Mutating a minibinder against nucleoid-associated protein HIJ39_19375

The target is nucleoid-associated protein HIJ39_19375.

Target sequence: MSFNPQNMQKMMKQVQKMQEDMARVQEELKDERVEAEAGGVVKTVFNGHGEIQSITIQKEAVDPEDVEMLQDLVLAAVREGQAKAQQLAQDRMGQVTNNMRIPGMPGLF

Starting binder: NNLSKGEKKMKEQYKIYAEKFKSNLKYVRDFLKKQGKSPKTKKMIKKVDRQIEALEKELEALE

Predicted complex (target, then binder):
């Protein structure tokens, strides 16, 4: 029964939908934006592919006598932004498989 | 196991689509792995691996 005409058509549709959804997710992630900040004074923005788009640093964060504090704030904002972008990408790509069934195996979840 | 000519053709076509489906699932799995290994992501990967295994068993049964 696994290769009857109905299961064939179902398989074809799922393959097509999955390919379309994968391509759509890849394109949508380019336009997604996630923000992170550290100490209220350093802000980073990443897209859904984990590419950093901007860093904003407030004057209050810049102390020539304490460069290590600025470095730590930037690092924290970058790490959080990367993590948020990773989570977004995982959630969006993971959704591609959520409603899929293998034709001929109705009990598999 | 005396499949007709038409049944052999449909079986072969089904195998082709099942292989494409498996390839798509492997793409998603690889994408998830590249992003990181959180507990949530590990569960997603495990679910996809089970789907791949089920397809491999289905393909093997068609031999």
């Amino acid at each position: 029964m696994s290769f009857n005409p109905q299961n064939m058509q179902k398989m074809m549709k799922q393959v097509q939908k999955m390919q379309e959804d994968m391509a759509r997710v890849q394109e949508e992630l380019k336009d997604e934006r996630v923000e992170a900040e550290a100490g209220g004074v350093v802000k980073t923005v990443f897209n859904g592919h984990g590419e950093i788009q901007s860093i904003t640093i407030q004057k209050e964060a810049v102390d020539p006598e304490d460069v290590e504090m600025l470095q730590d704030l930037v690092l924290a904002a970058v790490r959080e932004g990367q993590a948020k972008a990773q989570q977004l990408a995982q959630d969006r790509m993971g959704q591609v498989t959520n409603n899929m069934r293998i034709p001929g195996m109705p009990g598999l979840f | 196991n005396n499949l007709s000519k038409g049944e052999k053709k449909m079986k072969e076509q089904y195998k082709i689509y099942a292989e494409k489906f498996k390839s798509n699932l492997k793409y998603v799995r690889d994408f998830l792995k590249k992003q990181g290994k959180s507990p949530k992501t590990k569960k997603m990967i495990k679910k996809v691996d089970r789907q791949i295994e089920a397809l491999e068993k289905e393909l093997e049964a068609l031999e």

All structures and binding outcomes described here are computed predictions, not measurements.

With Tyr17→Leu + Gly36→Pro, the binder is expected to bind more tightly than the starting design. In its first helix, Leu17 rests against target Met11 and Met12 as the tyrosine did, suggesting that these methionines need no aromatic partner. In the connecting loop, Gly36 made a backbone hydrogen bond to target Gln90, which Pro36 only grazes in this model. The contacts do not explain the gain. This variant becomes the parent sequence, the one that is mutated next and used for comparison.

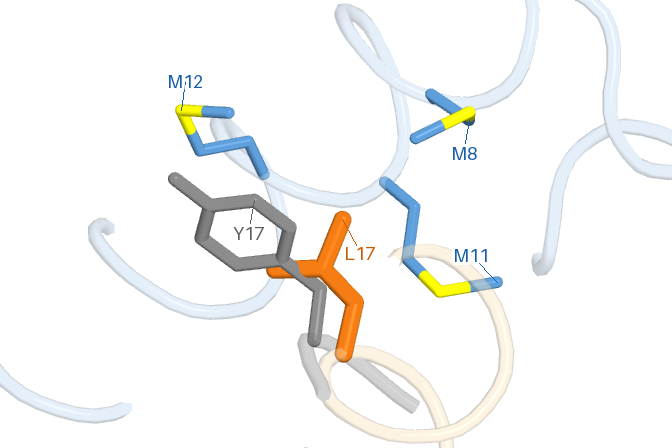
Tyr17→Leu beside target Met8, Met11 and Met12, with the old side chain gray, the new one orange and target residues blue. These views use one predicted model apiece and draw its polar contacts as dashes; the discussion ignores those that don't recur across predictions.

Once Tyr14→Ala + Gln51→Glu is in place, the binder is predicted to hold the target far more loosely. Tyr14, in the first helix, lay against target Ser2, Phe3, Met8 and Met11, whereas alanine reaches only Phe3. In the second helix, Glu51 keeps a contact with target Phe109 and adds Leu108. Removing a large ring from a hydrophobic patch is the likelier cause, though the mutations are not separated. Neither is kept.

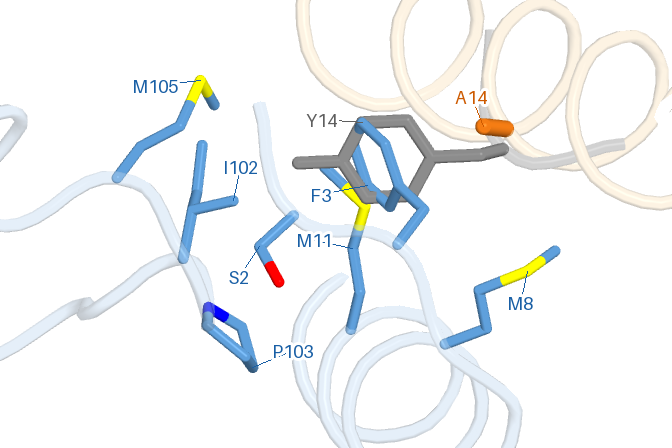
Tyr14→Ala near target Ser2, Phe3, Met8 and Met11.

After Leu25→Phe + Met44→Tyr, the computed affinity is higher. Phe25, in the first helix, retains the leucine's contact with target Met18 and also reaches Thr97. In the second helix, Tyr44 lies against target Gly94 and Gln95, where methionine hardly met the surface. Glycine leaves a helix backbone exposed, which plausibly suits a flat ring. Both mutations enter the parent sequence.

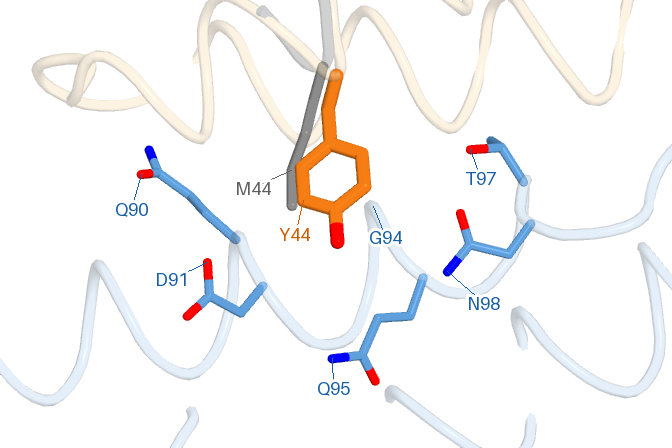
Met44→Tyr near target Gly94 and Gln95.

A mutation in each helix, Val28→Tyr + Ala61→Leu, greatly weakens predicted binding. Val28 sat among target Met22, Met93 and Thr97, while Ala61 had no consistent partner. The variant cannot be placed reliably on the target, so its contacts are unknown, but tyrosine may be too bulky for the valine's space. The parent sequence stands.

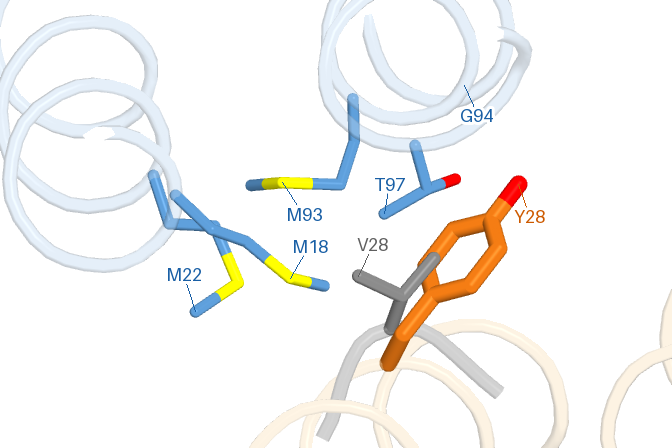
Val28→Tyr near target Met22, Met93 and Thr97.

With Phe21→Val + Tyr27→Trp, both in the first helix, the binder is expected to bind much less tightly. Phe21 covered target Met11, Gln14, Val15 and Met18, and Tyr27 touched target Met22 and Met93 while hydrogen bonding to Gln26. No dependable complex emerges. Either the smaller hydrophobic surface at position 21 or the missing hydroxyl at 27 could be responsible, and both mutations are dropped.

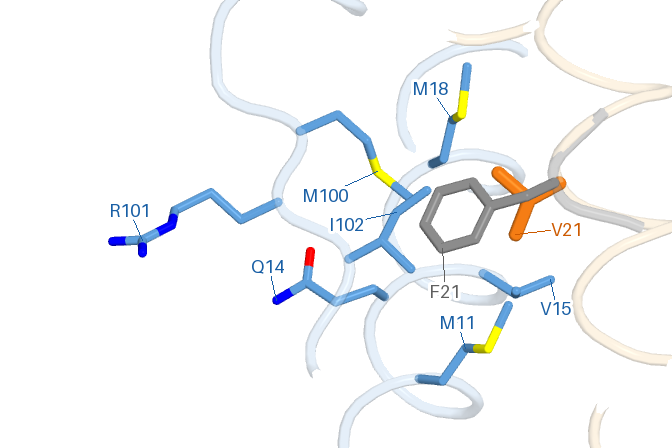
Phe21→Val near target Met11, Gln14, Val15 and Met18.

Once Gln35→Gly + Gln51→Met is introduced, the modelled binder grips the target more tightly. Gly35 gives up a loop contact with target Gln86. In the second helix, Gln51 only brushed target Ile102, but Met51 settles against both Arg101 and Ile102, as a flexible nonpolar chain might be expected to. Binder Phe21 and Phe25 also pick up target Met100, so better packing along this target loop may explain the gain. Both mutations join the parent sequence.

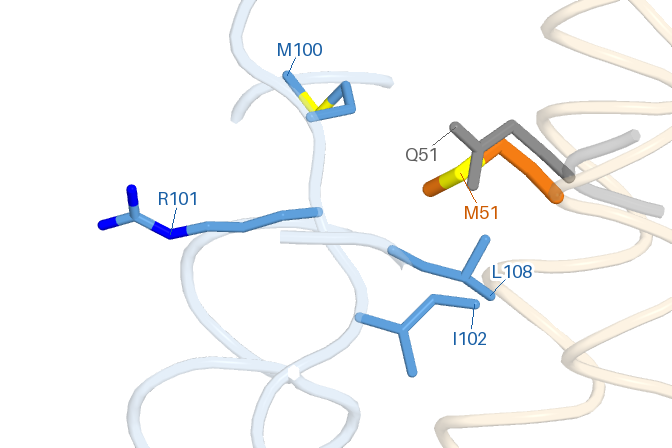
Gln51→Met near target Met100, Arg101 and Ile102.

After Leu17→Pro + Lys47→Arg, predicted affinity is lower. Pro17 still meets target Met11 and Met12, and Arg47, in the second helix, hydrogen bonds to target Thr97 and Asn98 much as lysine did. However, binder Met10 loses target Asn4 and Pro5. Proline lacks the amide hydrogen that a helix relies on, so it may distort this stretch of the first helix. The pair is discarded.

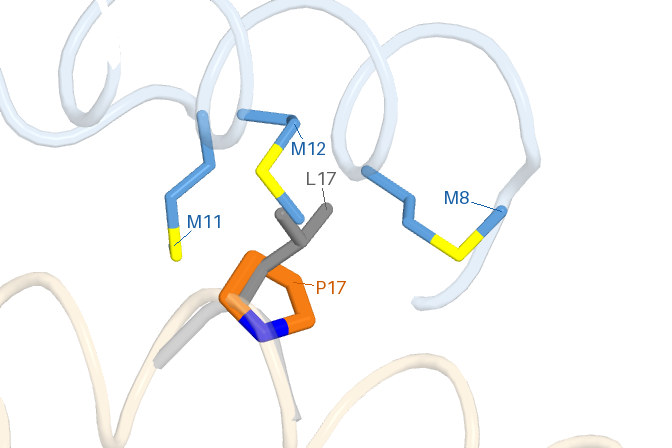
Leu17→Pro near target Met8, Met11 and Met12.

A conservative pair in the second helix, Arg50→Lys + Leu62→Ile, leaves computed binding about where it was. Either basic residue at position 50 only skims target Leu108, and Ile62 takes over the leucine's contact with target Phe3. Similar chemistry appears to do a similar job, and the parent sequence is unchanged.

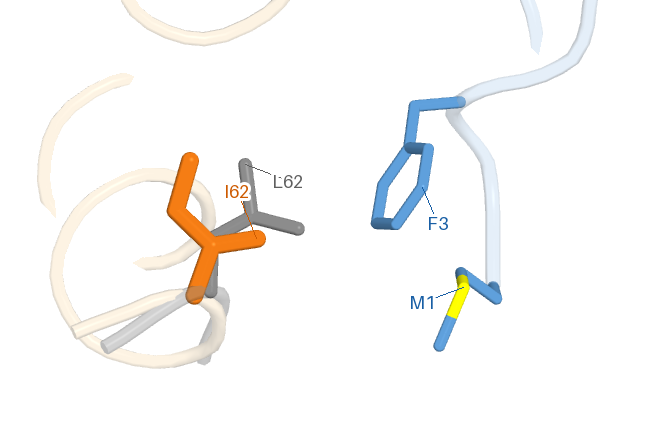
Leu62→Ile near target Met1 and Phe3.

With Phe31→Leu + Lys34→Arg, the binder is expected to bind about as tightly. Late in the first helix, leucine meets target Ala89 and Met93 just as phenylalanine did. Loop residue 34 hydrogen bonds to target Gln86 and Gln90 through its backbone, which probably makes the side chain less important. Neither mutation is carried forward.

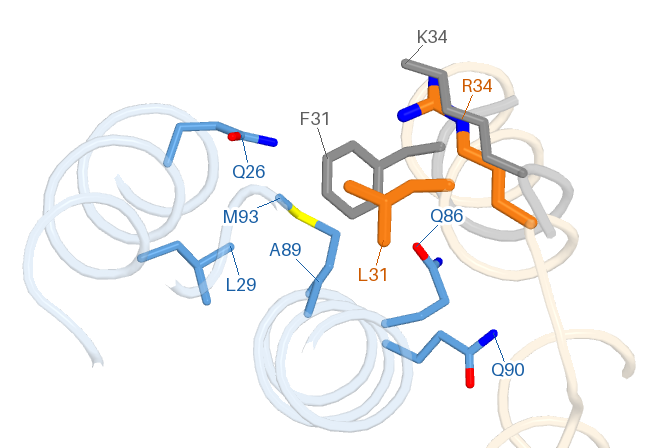
Phe31→Leu + Lys34→Arg near target Gln86, Ala89, Gln90 and Met93.

Once Gln13→Ala + Ser38→Ala is made, the binder is predicted to bind much as before. Position 13, in the first helix, scarcely reaches target Met8 either way. In the loop, Ala38 loses the serine's hydrogen bond to target Gln87. That bond seems dispensable, perhaps because water can satisfy the same groups. This step leaves the parent sequence as it is.

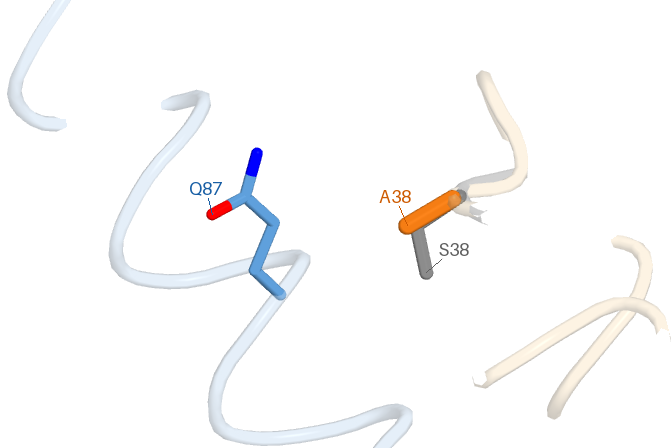
Ser38→Ala near target Gln87.

After Phe25→Leu + Tyr44→Gln, the modelled affinity falls. Leu25 keeps target Met18 but loses Thr97 and Met100, and Gln44 keeps target Gly94 but loses Gln95. This agrees with the earlier gain from installing both rings, although their separate contributions remain unknown. The parent sequence retains Phe25 and Tyr44.

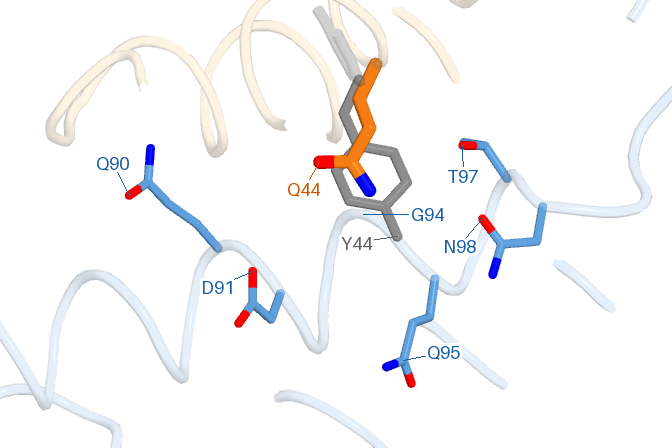
Tyr44→Gln near target Gly94 and Gln95.

A pair in and beside the binder's loop, Leu32→Gln + Ser38→Asn, sharply weakens predicted binding. Leu32, at the end of the first helix, leaned on target Gln90 and hydrogen bonded to it through the backbone, while Ser38 bonded to target Gln87. The variant has no trustworthy bound arrangement. Since alanine was tolerated at 38, suspicion falls on the loss of the hydrophobic leucine, though the larger asparagine could also interfere. Both are rejected.

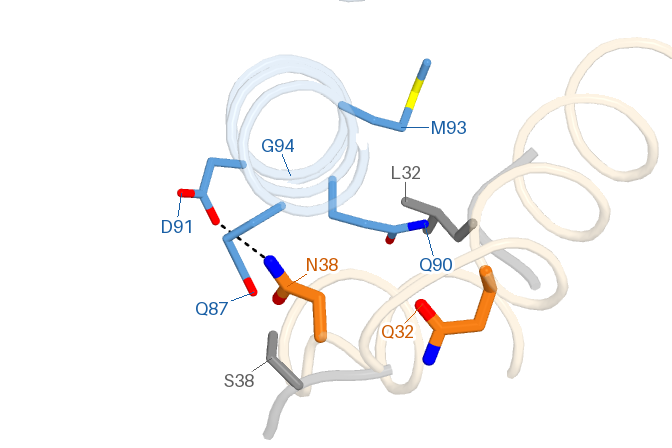
Leu32→Gln + Ser38→Asn near target Gln87 and Gln90.

With Leu3→Ile + Glu58→Val, binding is expected to be about as tight. Position 3, in the binder's N-terminal tail, has no lasting target contact in either form. In the second helix, Val58 touches target Met105 as glutamate did, suggesting that this contact needs no charge. The parent sequence stays.

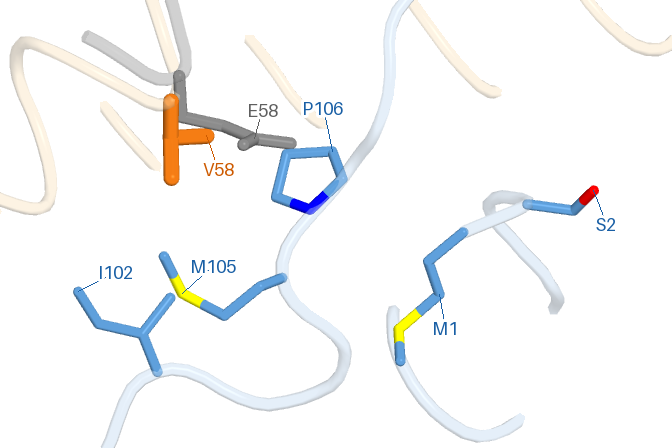
Glu58→Val near target Ile102, Met105 and Pro106.

Once Phe21→Arg + Asn24→Asp is placed in the first helix, the binder is computed to bind more loosely. Phe21 contacted target Gln14, Val15, Met18, Met100 and Ile102, of which arginine keeps only Val15. Asp24 preserves the asparagine's packing but loses its hydrogen bond to the backbone of target Val15, consistent with a carboxylate having no hydrogen to donate. Charges seem poorly suited to this largely nonpolar patch, and neither is kept.

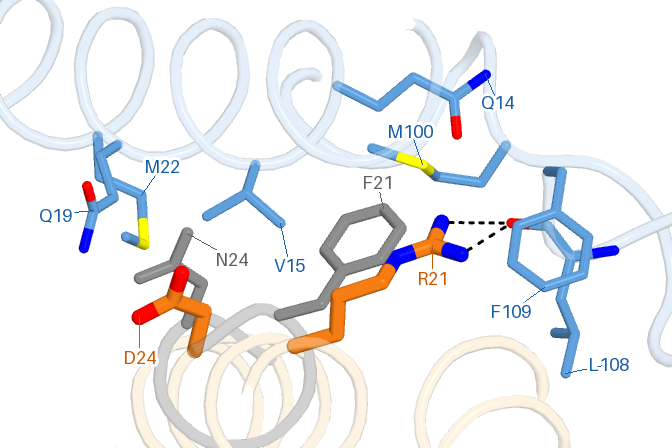
Phe21→Arg + Asn24→Asp near target Val15, Gln19, Met22 and Met100.

After Lys11→Asp + Phe21→Val, predicted affinity is far lower. In the first helix, the long Lys11 side chain lay against target Phe3, while the short aspartate finds no stable partner. Val21 reaches only target Met11 and Val15, leaving Met18, Met100 and Ile102 behind. Every step replacing Phe21 has fared worse, which points to the ring's importance, although each carried a second mutation. The parent sequence is retained.

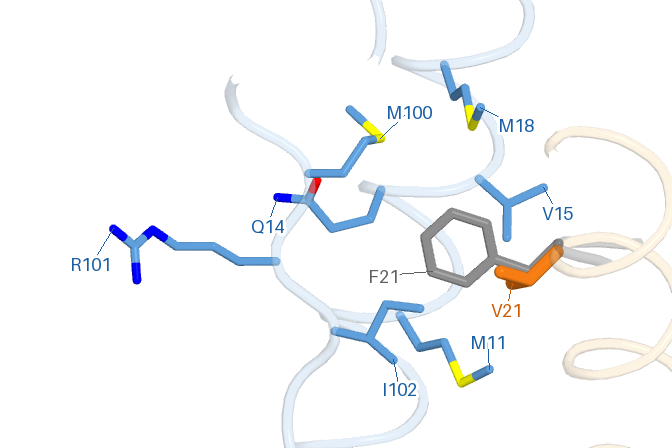
Phe21→Val near target Val15, Met18, Met100 and Ile102.

A tryptophan in each helix, Lys11→Trp + Tyr44→Trp, weakens modelled binding. Trp11 keeps target Phe3 and adds Met1, and Trp44 covers target Gly94 and Gln95 as tyrosine did. Elsewhere, binder Met10 loses target Asn4 and Pro5, and binder Met51 loses target Arg101. The bulkier rings may preserve their own contacts while displacing others, and the pair is set aside.

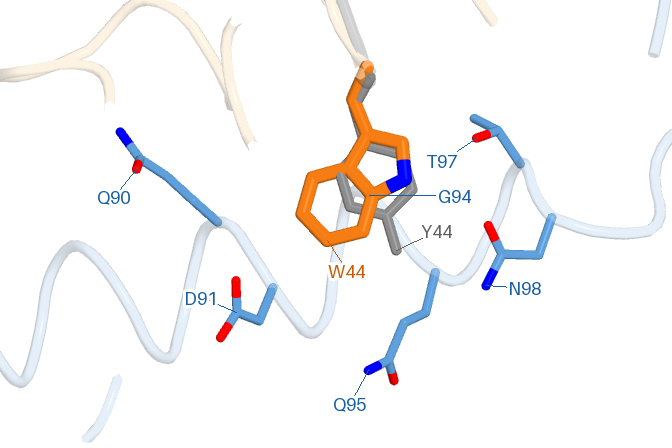
Tyr44→Trp near target Gly94 and Gln95.

The best design overall carries Tyr17→Leu + Leu25→Phe + Gln35→Gly + Gly36→Pro + Met44→Tyr + Gln51→Met. It is predicted to bind far better than the starting binder, with a confidently modelled interface.

Final binder: NNLSKGEKKMKEQYKILAEKFKSNFKYVRDFLKKGPKSPKTKKYIKKVDRMIEALEKELEALE

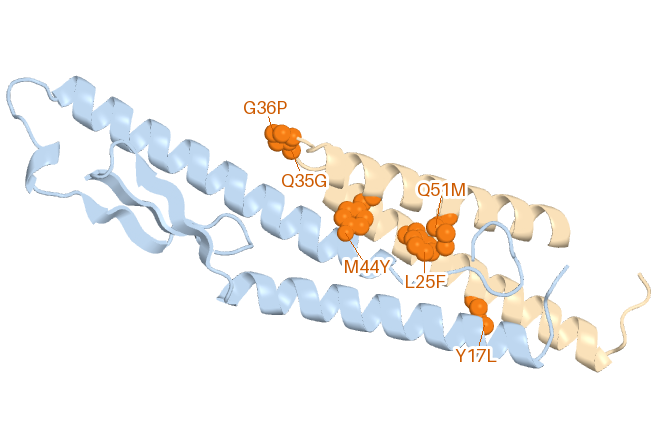
The final complex, with the target pale blue, the binder pale orange and side chains that differ from the start as orange spheres.

Against this target, the predictions favor a hydrophobic face on the binder's first helix, fitted to a methionine-rich surface. That means aromatic rings at Tyr14, Phe21 and Phe25, leucines at 17 and 32, and a compact valine at 28, with hydrogen bonds from Asn24 and Tyr27 alongside. On the second helix, they favor Tyr44 over target Gly94 and Gln95, and Met51 against target Arg101 and Ile102. The binder's loop, with Gly35 and Pro36, meets target Gln86 and Gln90 mainly through backbone hydrogen bonds. Because mutations came in pairs, these individual preferences are inferences.

Binder positions 3, 13, 31, 34, 50, 58 and 62 tolerate the substitutions tried, as does 38 with alanine. The predictions argue against shrinking the central rings, introducing charge at 21 and 24, placing proline at 17 or making 32 polar. They also discourage extra bulk in the form of tyrosine at 28 or tryptophans at 11 and 44.